The surface covered on this target, a haloacid dehalogenase-like family hydrolase from Gammaproteobacteria, is mostly helical. One helix sets glutamates beside nonpolar side chains, with a helix end and loop on one flank and a helix near the C-terminus on the other. The binder is a nanobody, numbered sequentially along its chain.

Target sequence: MPPLDKCCGEGMVICQSTVRASDGLACANPLGKSMISAVVFDAFGTLVDLRSKRHPFRQLLKEGIVGGRRASPEDLRVLMSNPWSLKDAADQLGIRVSLARLQALQDDLDREVASITPFEDGIEAVALLRTEGVRVGICSNLCEPYGAAVLQAFPDLDGYAFSYQVGAMKPDALIYQSICRALEVKPGHLFGAKSEQVAMVGDSLKCDQDGPRAVGMLGFHLGRSGRGGVRDLVQFAQLVIESRRHRLP

Starting nanobody: QWQLVESGGGLVQAGGSLRLSCTASGFTIDRNLMAWYRQTAGNEREWVAFIFSERQKWYAKSVKGRFTISRDNAKNTVYLQMNSLKPEDTAVYYCATFVYRRGSRRHKHWGQGTPVTVSS

Folding the sequences together gives this model.
Amino acid sequence: MPPLDKCCGEGMVICQSTVRASDGLACANPLGKSMISAVVFDAFGTLVDLRSKRHPFRQLLKEGIVGGRRASPEDLRVLMSNPWSLKDAADQLGIRVSLARLQALQDDLDREVASITPFEDGIEAVALLRTEGVRVGICSNLCEPYGAAVLQAFPDLDGYAFSYQVGAMKPDALIYQSICRALEVKPGHLFGAKSEQVAMVGDSLKCDQDGPRAVGMLGFHLGRSGRGGVRDLVQFAQLVIESRRHRLP
Amino acid sequence: QWQLVESGGGLVQAGGSLRLSCTASGFTIDRNLMAWYRQTAGNEREWVAFIFSERQKWYAKSVKGRFTISRDNAKNTVYLQMNSLKPEDTAVYYCATFVYRRGSRRHKHWGQGTPVTVSS
Repeated sequence: MPPLDKCCGEGMVICQSTVRASDGLACANPLGKSMISAVVFDAFGTLVDLRSKRHPFRQLLKEGIVGGRRASPEDLRVLMSNPWSLKDAADQLGIRVSLARLQALQDDLDREVASITPFEDGIEAVALLRTEGVRVGICSNLCEPYGAAVLQAFPDLDGYAFSYQVGAMKPDALIYQSICRALEVKPGHLFGAKSEQVAMVGDSLKCDQDGPRAVGMLGFHLGRSGRGGVRDLVQFAQLVIESRRHRLP
Repeated sequence: QWQLVESGGGLVQAGGSLRLSCTASGFTIDRNLMAWYRQTAGNEREWVAFIFSERQKWYAKSVKGRFTISRDNAKNTVYLQMNSLKPEDTAVYYCATFVYRRGSRRHKHWGQGTPVTVSS
């Protein structure tokens, strides 16, 4: 099932068409000549697990369709690119729901948010990278009501780029530029002449590997199933640190 | 050599409290991720809480709201305050940290453990 609960619906089509055994760490020597100064993590499926999936925004869109609203291919992008509560989304999208139904959707949202749980290897990876002086940030496609829980799960990182605040989603270059600005790094050709290496890791080939690569970052796909590429975040963090140690004078 | 020594375990009635301590030697805890794990007979050790700093702490779902991890850098000691204890909290509790070596798998470094029994 495509993970709309991660608020990245377009990934389902592209993930199916772009899954390849040769991706990930098999992209020979992705750590290049420059030192990796920062690591950017995806949130859902990478640093945090969403254990109780209720799909409240998808249910809201379904209510609109039942009420005669014509679905738009832009609906998901609009939801994730604006700082909207469920009620804001209903109002802005012209979706009529009863007070009782809106409360039921809000209850589902609250349960889903409460189920956000950090991955153990994410905790280790973040701590390890920060101990080694690597800047750490999160870049996430999500609807506004999930943002506080992600921040609470991983507070005091060096930067955050949430699509509802930035007004753009992965793989739009604007969100990668936003996280790099927050981390005070310039990873490549779209960011200037002097480049530091910025590595991004996440569970979407489109959003976390190919998107970052298109703007001059290093992109790595996290395959928690163990097939090809990066298999866990501690493994990834150790590769980053080993690359840095080889480049120190 | 790195050493972790746990203390403070014992027998307690359900609803009671215990405070576990873990004193480290051979390294300083203020630059290391410190953890509490627990283990029941026949099972793998499971994480209970992590601390990297006073603002970066993590708790397993089963203990969140009841347990508090903290540290005292001057004493090189990590604590686990366990409140509202339940019989299912009965386990051997281990302090841990993580050793990362170039070219090697990461290694968890463990203390000897302190047993906790919560009677009904």

All structures here are computed, and every outcome comes from assessing the predicted interface rather than from measurement.

At the start, the nanobody's L33, W47, F50 and W58 gather around target I123. Its K108 and R106 form salt bridges with target E120 and E124, respectively, while the middle of CDR3 reaches the C-terminal helix. Each trial alters the working design, the best so far.

Q: What happens when the first trial makes the edit W58→Y in CDR2?

A: Predicted binding is greatly reduced, and the edit is dropped. The tryptophan rests against target P118, I123 and F154 and hydrogen-bonds to the backbone of A153. With tyrosine, the nanobody cannot be placed reliably. The smaller ring probably cannot both cover this patch and position a donor as the indole does.

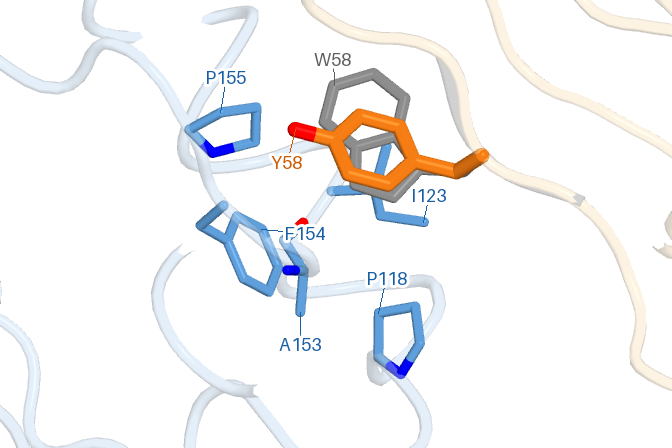
W58→Y is laid onto the earlier pose, with the old side chain gray, the new one orange, and target P118, I123, A153, F154 and P155 blue. Dashes in these pictures mark polar contacts in a single prediction; the text follows the consensus of the predictions, so the two can differ.

Q: How do F52→L and Q56→E, both in CDR2, fare together?

A: Predicted binding is essentially unchanged, so neither is kept. F52 lies against target A127 and R130, whereas leucine reaches only A127. Position 56 trades a hydrogen bond to the target's P155 backbone for a salt bridge with R130. Elsewhere, binder R31 loses its hydrogen bond to target T131, and binder L33 leaves target I123. The new charge pair may offset these losses.

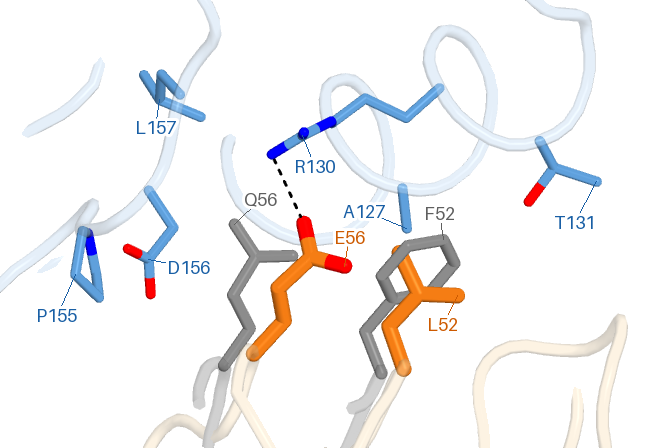
F52→L and Q56→E are shown with target A127, R130, T131 and P155.

Q: What does G103→K do in CDR3?

A: It makes little difference to predicted binding, and glycine stays. G103 only grazes target E242, and lysine finds no lasting partner despite its complementary charge. Nearby contacts reshuffle: binder Y37 and H107 gain hydrogen bonds to target E124, for example, but R106 loses its salt bridge there and W58 parts from target F154.

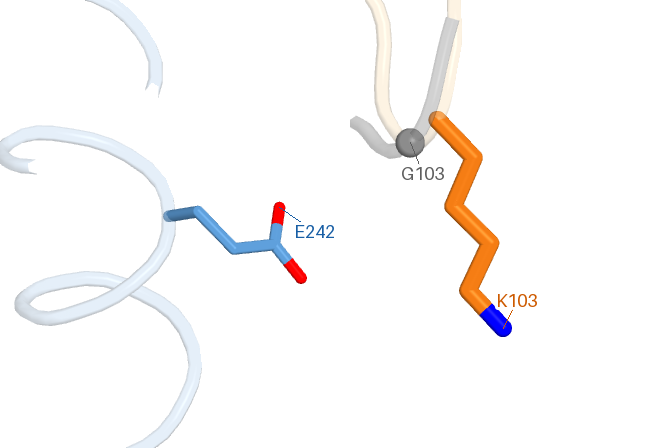
G103→K is shown beside target E242.

Q: What about the neighbouring edit, R102→G?

A: This variant is a poorer predicted binder and is set aside. Arginine reaches out to hydrogen-bond with target H246, while glycine merely brushes E242. Losing that reach, and perhaps loosening the loop, could explain the decline.

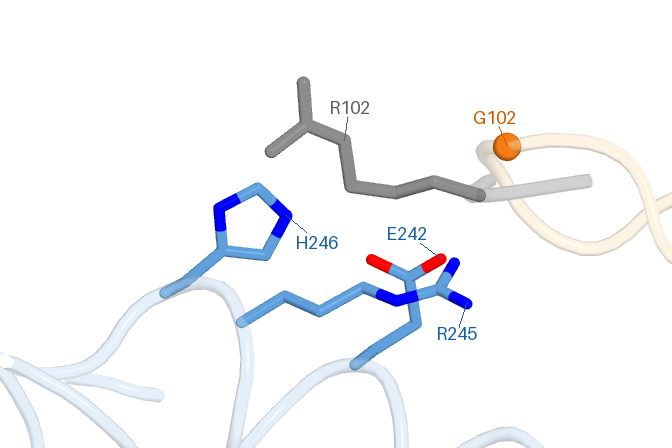
R102→G appears with target E242, R245 and H246.

Q: Back in CDR2, what follows from F52→M?

A: Predicted binding stays about level, leaving the working design as it is. The flexible methionine keeps target A127 and exchanges R130 for T131. Binder K61 gains contact with target A114, while the binder's R31, L33 and R55 lose, respectively, a hydrogen bond to T131, packing against I123 and a salt bridge with D156. Position 52 apparently does not require a ring.

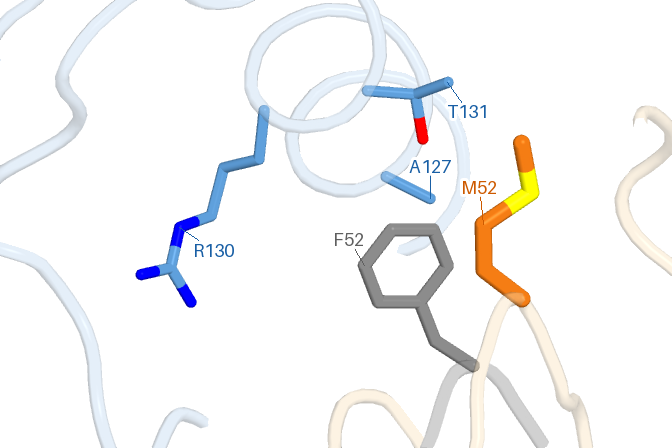
F52→M is drawn with target A127, R130 and T131.

Q: How does the interface respond to W58→L in CDR2?

A: The edit is predicted to impair binding severely, so tryptophan remains. No dependable pose emerges. Leucine is nonpolar, but it offers less surface to target P118, I123 and F154, and its side chain cannot hydrogen-bond to A153. Taken with tyrosine, this suggests that neither hydrophobicity nor aromaticity alone is enough here.

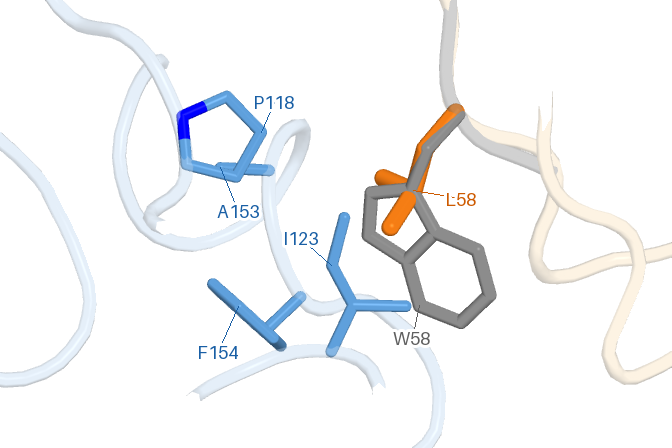
W58→L is overlaid on the earlier pose beside target P118, I123, A153 and F154.

Q: What is the effect of R31→G in CDR1?

A: Predicted binding is improved, and this becomes the working design. Both residues hydrogen-bond to target T131 through their own backbone, so that bond needs no side chain. The contacts do not explain the gain, though glycine may let the loop settle more easily.

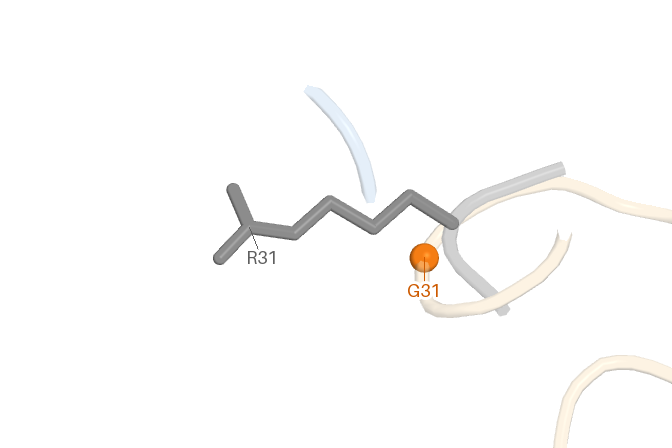
R31→G is shown with no target residue near enough to draw.

Q: With G31 in place, what comes of pairing F50→M and F52→L in CDR2?

A: The pair is predicted to diminish binding sharply and is discarded. F50 sits against target E120 and I123, and F52 against A127 and R130, but the variant's placement is too uncertain to assign new contacts. Since earlier trials tolerate replacing F52, suspicion falls on losing the ring at 50, or both rings at once. This trial cannot separate the two.

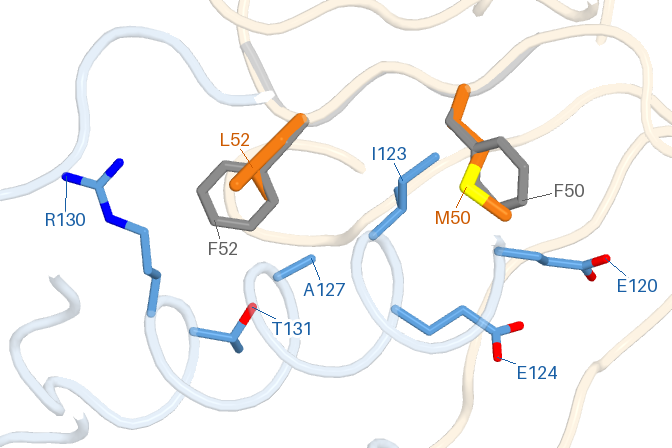
F50→M and F52→L are laid onto the earlier pose with target E120, I123, A127 and R130.

Q: What does F98→L in CDR3 bring?

A: The result is a far poorer predicted binder, and F98 is retained. The phenylalanine lies against target E124, and the leucine variant has no trustworthy pose. A flat ring may suit the glutamate's carbon stem and also brace the base of CDR3, but that contact alone hardly explains so large a loss.

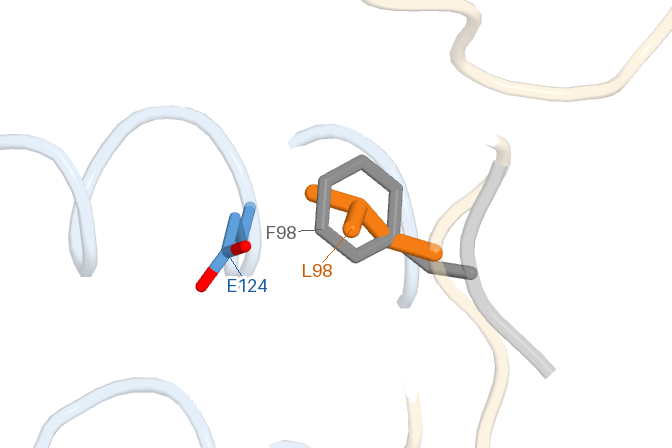
F98→L is superimposed on the earlier pose next to target E124.

Q: How does W58→Y fare now that the working design carries G31?

A: Again predicted binding is greatly reduced, and the edit is rejected. Tryptophan's packing against target P118, I123 and F154 and its bond to A153 give way to an uncertain complex. The preference for tryptophan holds in both backgrounds.

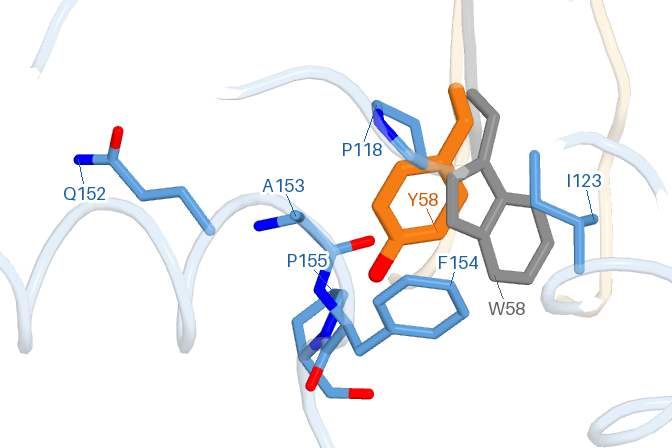
W58→Y is placed on the earlier pose among target P118, I123, Q152, A153 and F154.

Q: What happens when N32→K in CDR1 accompanies F52→L in CDR2?

A: Together they are predicted to boost binding, and both enter the working design. Neither asparagine nor lysine at 32 holds a steady contact with the target, and L52 keeps target A127 while giving up R130. The nanobody shifts, and its R102 now lies against target E242. The gain may reflect this reseating, or added positive charge near an acidic surface, but neither edit can be credited alone.

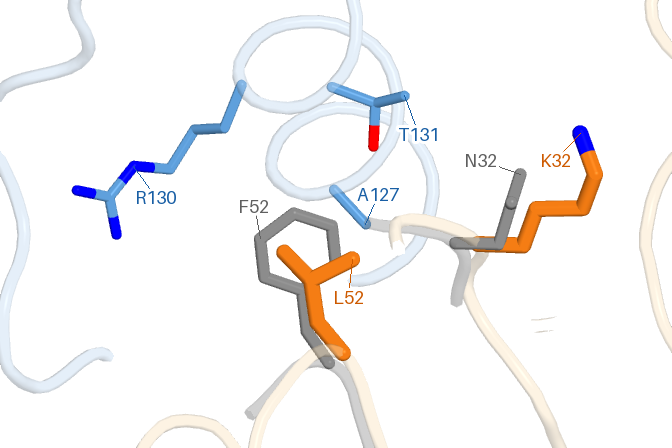
N32→K and F52→L are shown with target A127, R130 and T131.

Q: Where do F50→V in CDR2 and R102→T in CDR3 lead?

A: They are predicted to impair binding heavily, and neither is carried forward. Valine gives up F50's packing against target E120 and I123, only skimming the latter. Threonine scarcely reaches target E242, with which R102 by now both packs and forms a salt bridge. Both replacements seem too short, in line with earlier trials, though their shares of the loss are unknown.

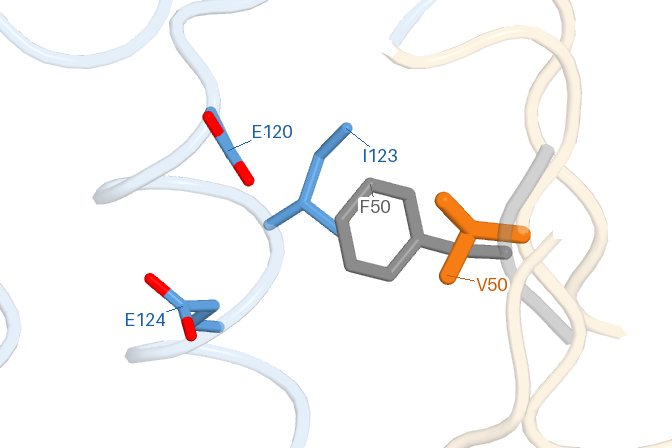
F50→V is drawn with target E120, I123 and E124.

Q: What results from Q56→M in CDR2?

A: This variant is a better predicted binder and takes over as the working design. Glutamine hydrogen-bonds to target R130 and the P155 backbone, whereas methionine lightly touches V126, R130, P155, D156 and L157. Binder R55 gains packing against target D156, and the backbone of binder G103 gains a hydrogen bond to target E242. Methionine may suit this partly nonpolar recess because it costs less to remove from water, although the gains elsewhere could matter as much.

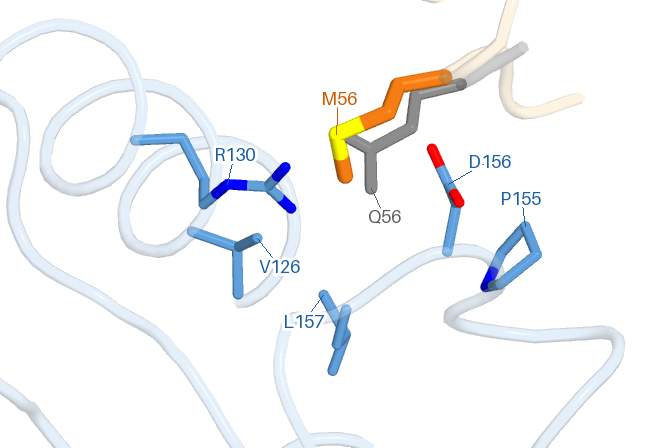
Q56→M appears among target V126, R130, P155, D156 and L157.

Q: How does Y100→F in CDR3 turn out?

A: Predicted binding is reduced, so tyrosine stays. Both rings rest on target L128 and Q238, and phenylalanine even adds V234, so the contacts do not account for the loss. The hydroxyl may suit a partly exposed, polar setting, though no hydrogen bond from it to the target is seen.

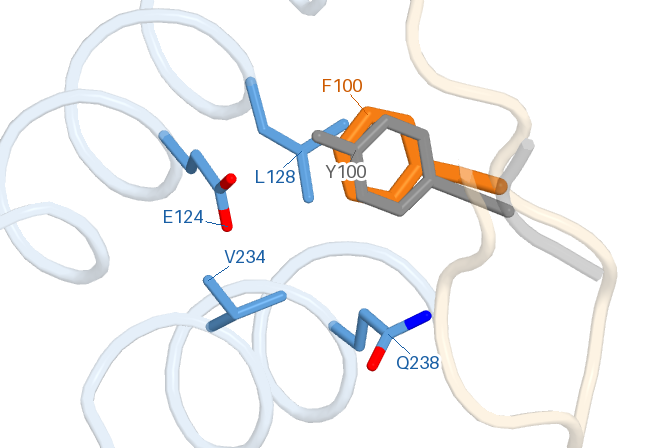
Y100→F is shown with target E124, L128, V234 and Q238.

The best design overall carries R31→G, N32→K, F52→L and Q56→M. It is a far better predicted binder than the starting nanobody, and its interface is modelled with confidence.

Final nanobody: QWQLVESGGGLVQAGGSLRLSCTASGFTIDGKLMAWYRQTAGNEREWVAFILSERMKWYAKSVKGRFTISRDNAKNTVYLQMNSLKPEDTAVYYCATFVYRRGSRRHKHWGQGTPVTVSS

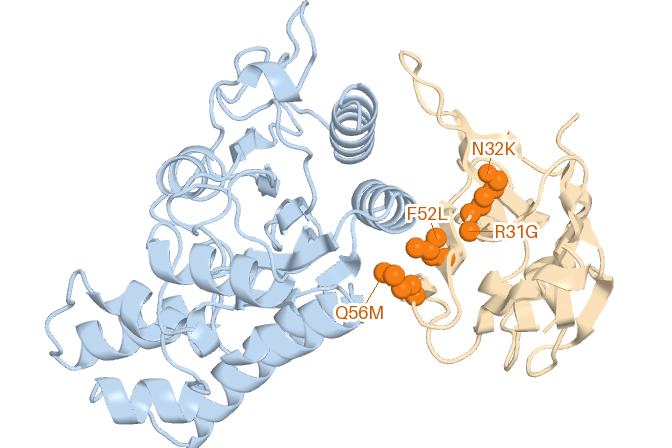
The whole final complex is shown with the target pale blue, the binder pale orange and the side chains that differ from the start as orange spheres.

Against this target, the predictions favor an aromatic core in the binder: tryptophan at 58 to cover target I123 and F154 and bond to the A153 backbone, phenylalanine at 98 against target E124, and probably phenylalanine at 50, which is changed only in paired edits. Toward the C-terminal helix, they favor tyrosine at 100 and a long, positive arginine at 102 near target E242. Binder R55, R106 and K108 pair with target D156, E124 and E120, and binder L33, Y37 and W47 line the central helix, though none of these is tested.

Around that core, the predictions favor glycine at 31, methionine at 56, and lysine at 32 together with leucine at 52. What they argue against is shrinking the core aromatics, shortening R102 or removing the hydroxyl of Y100.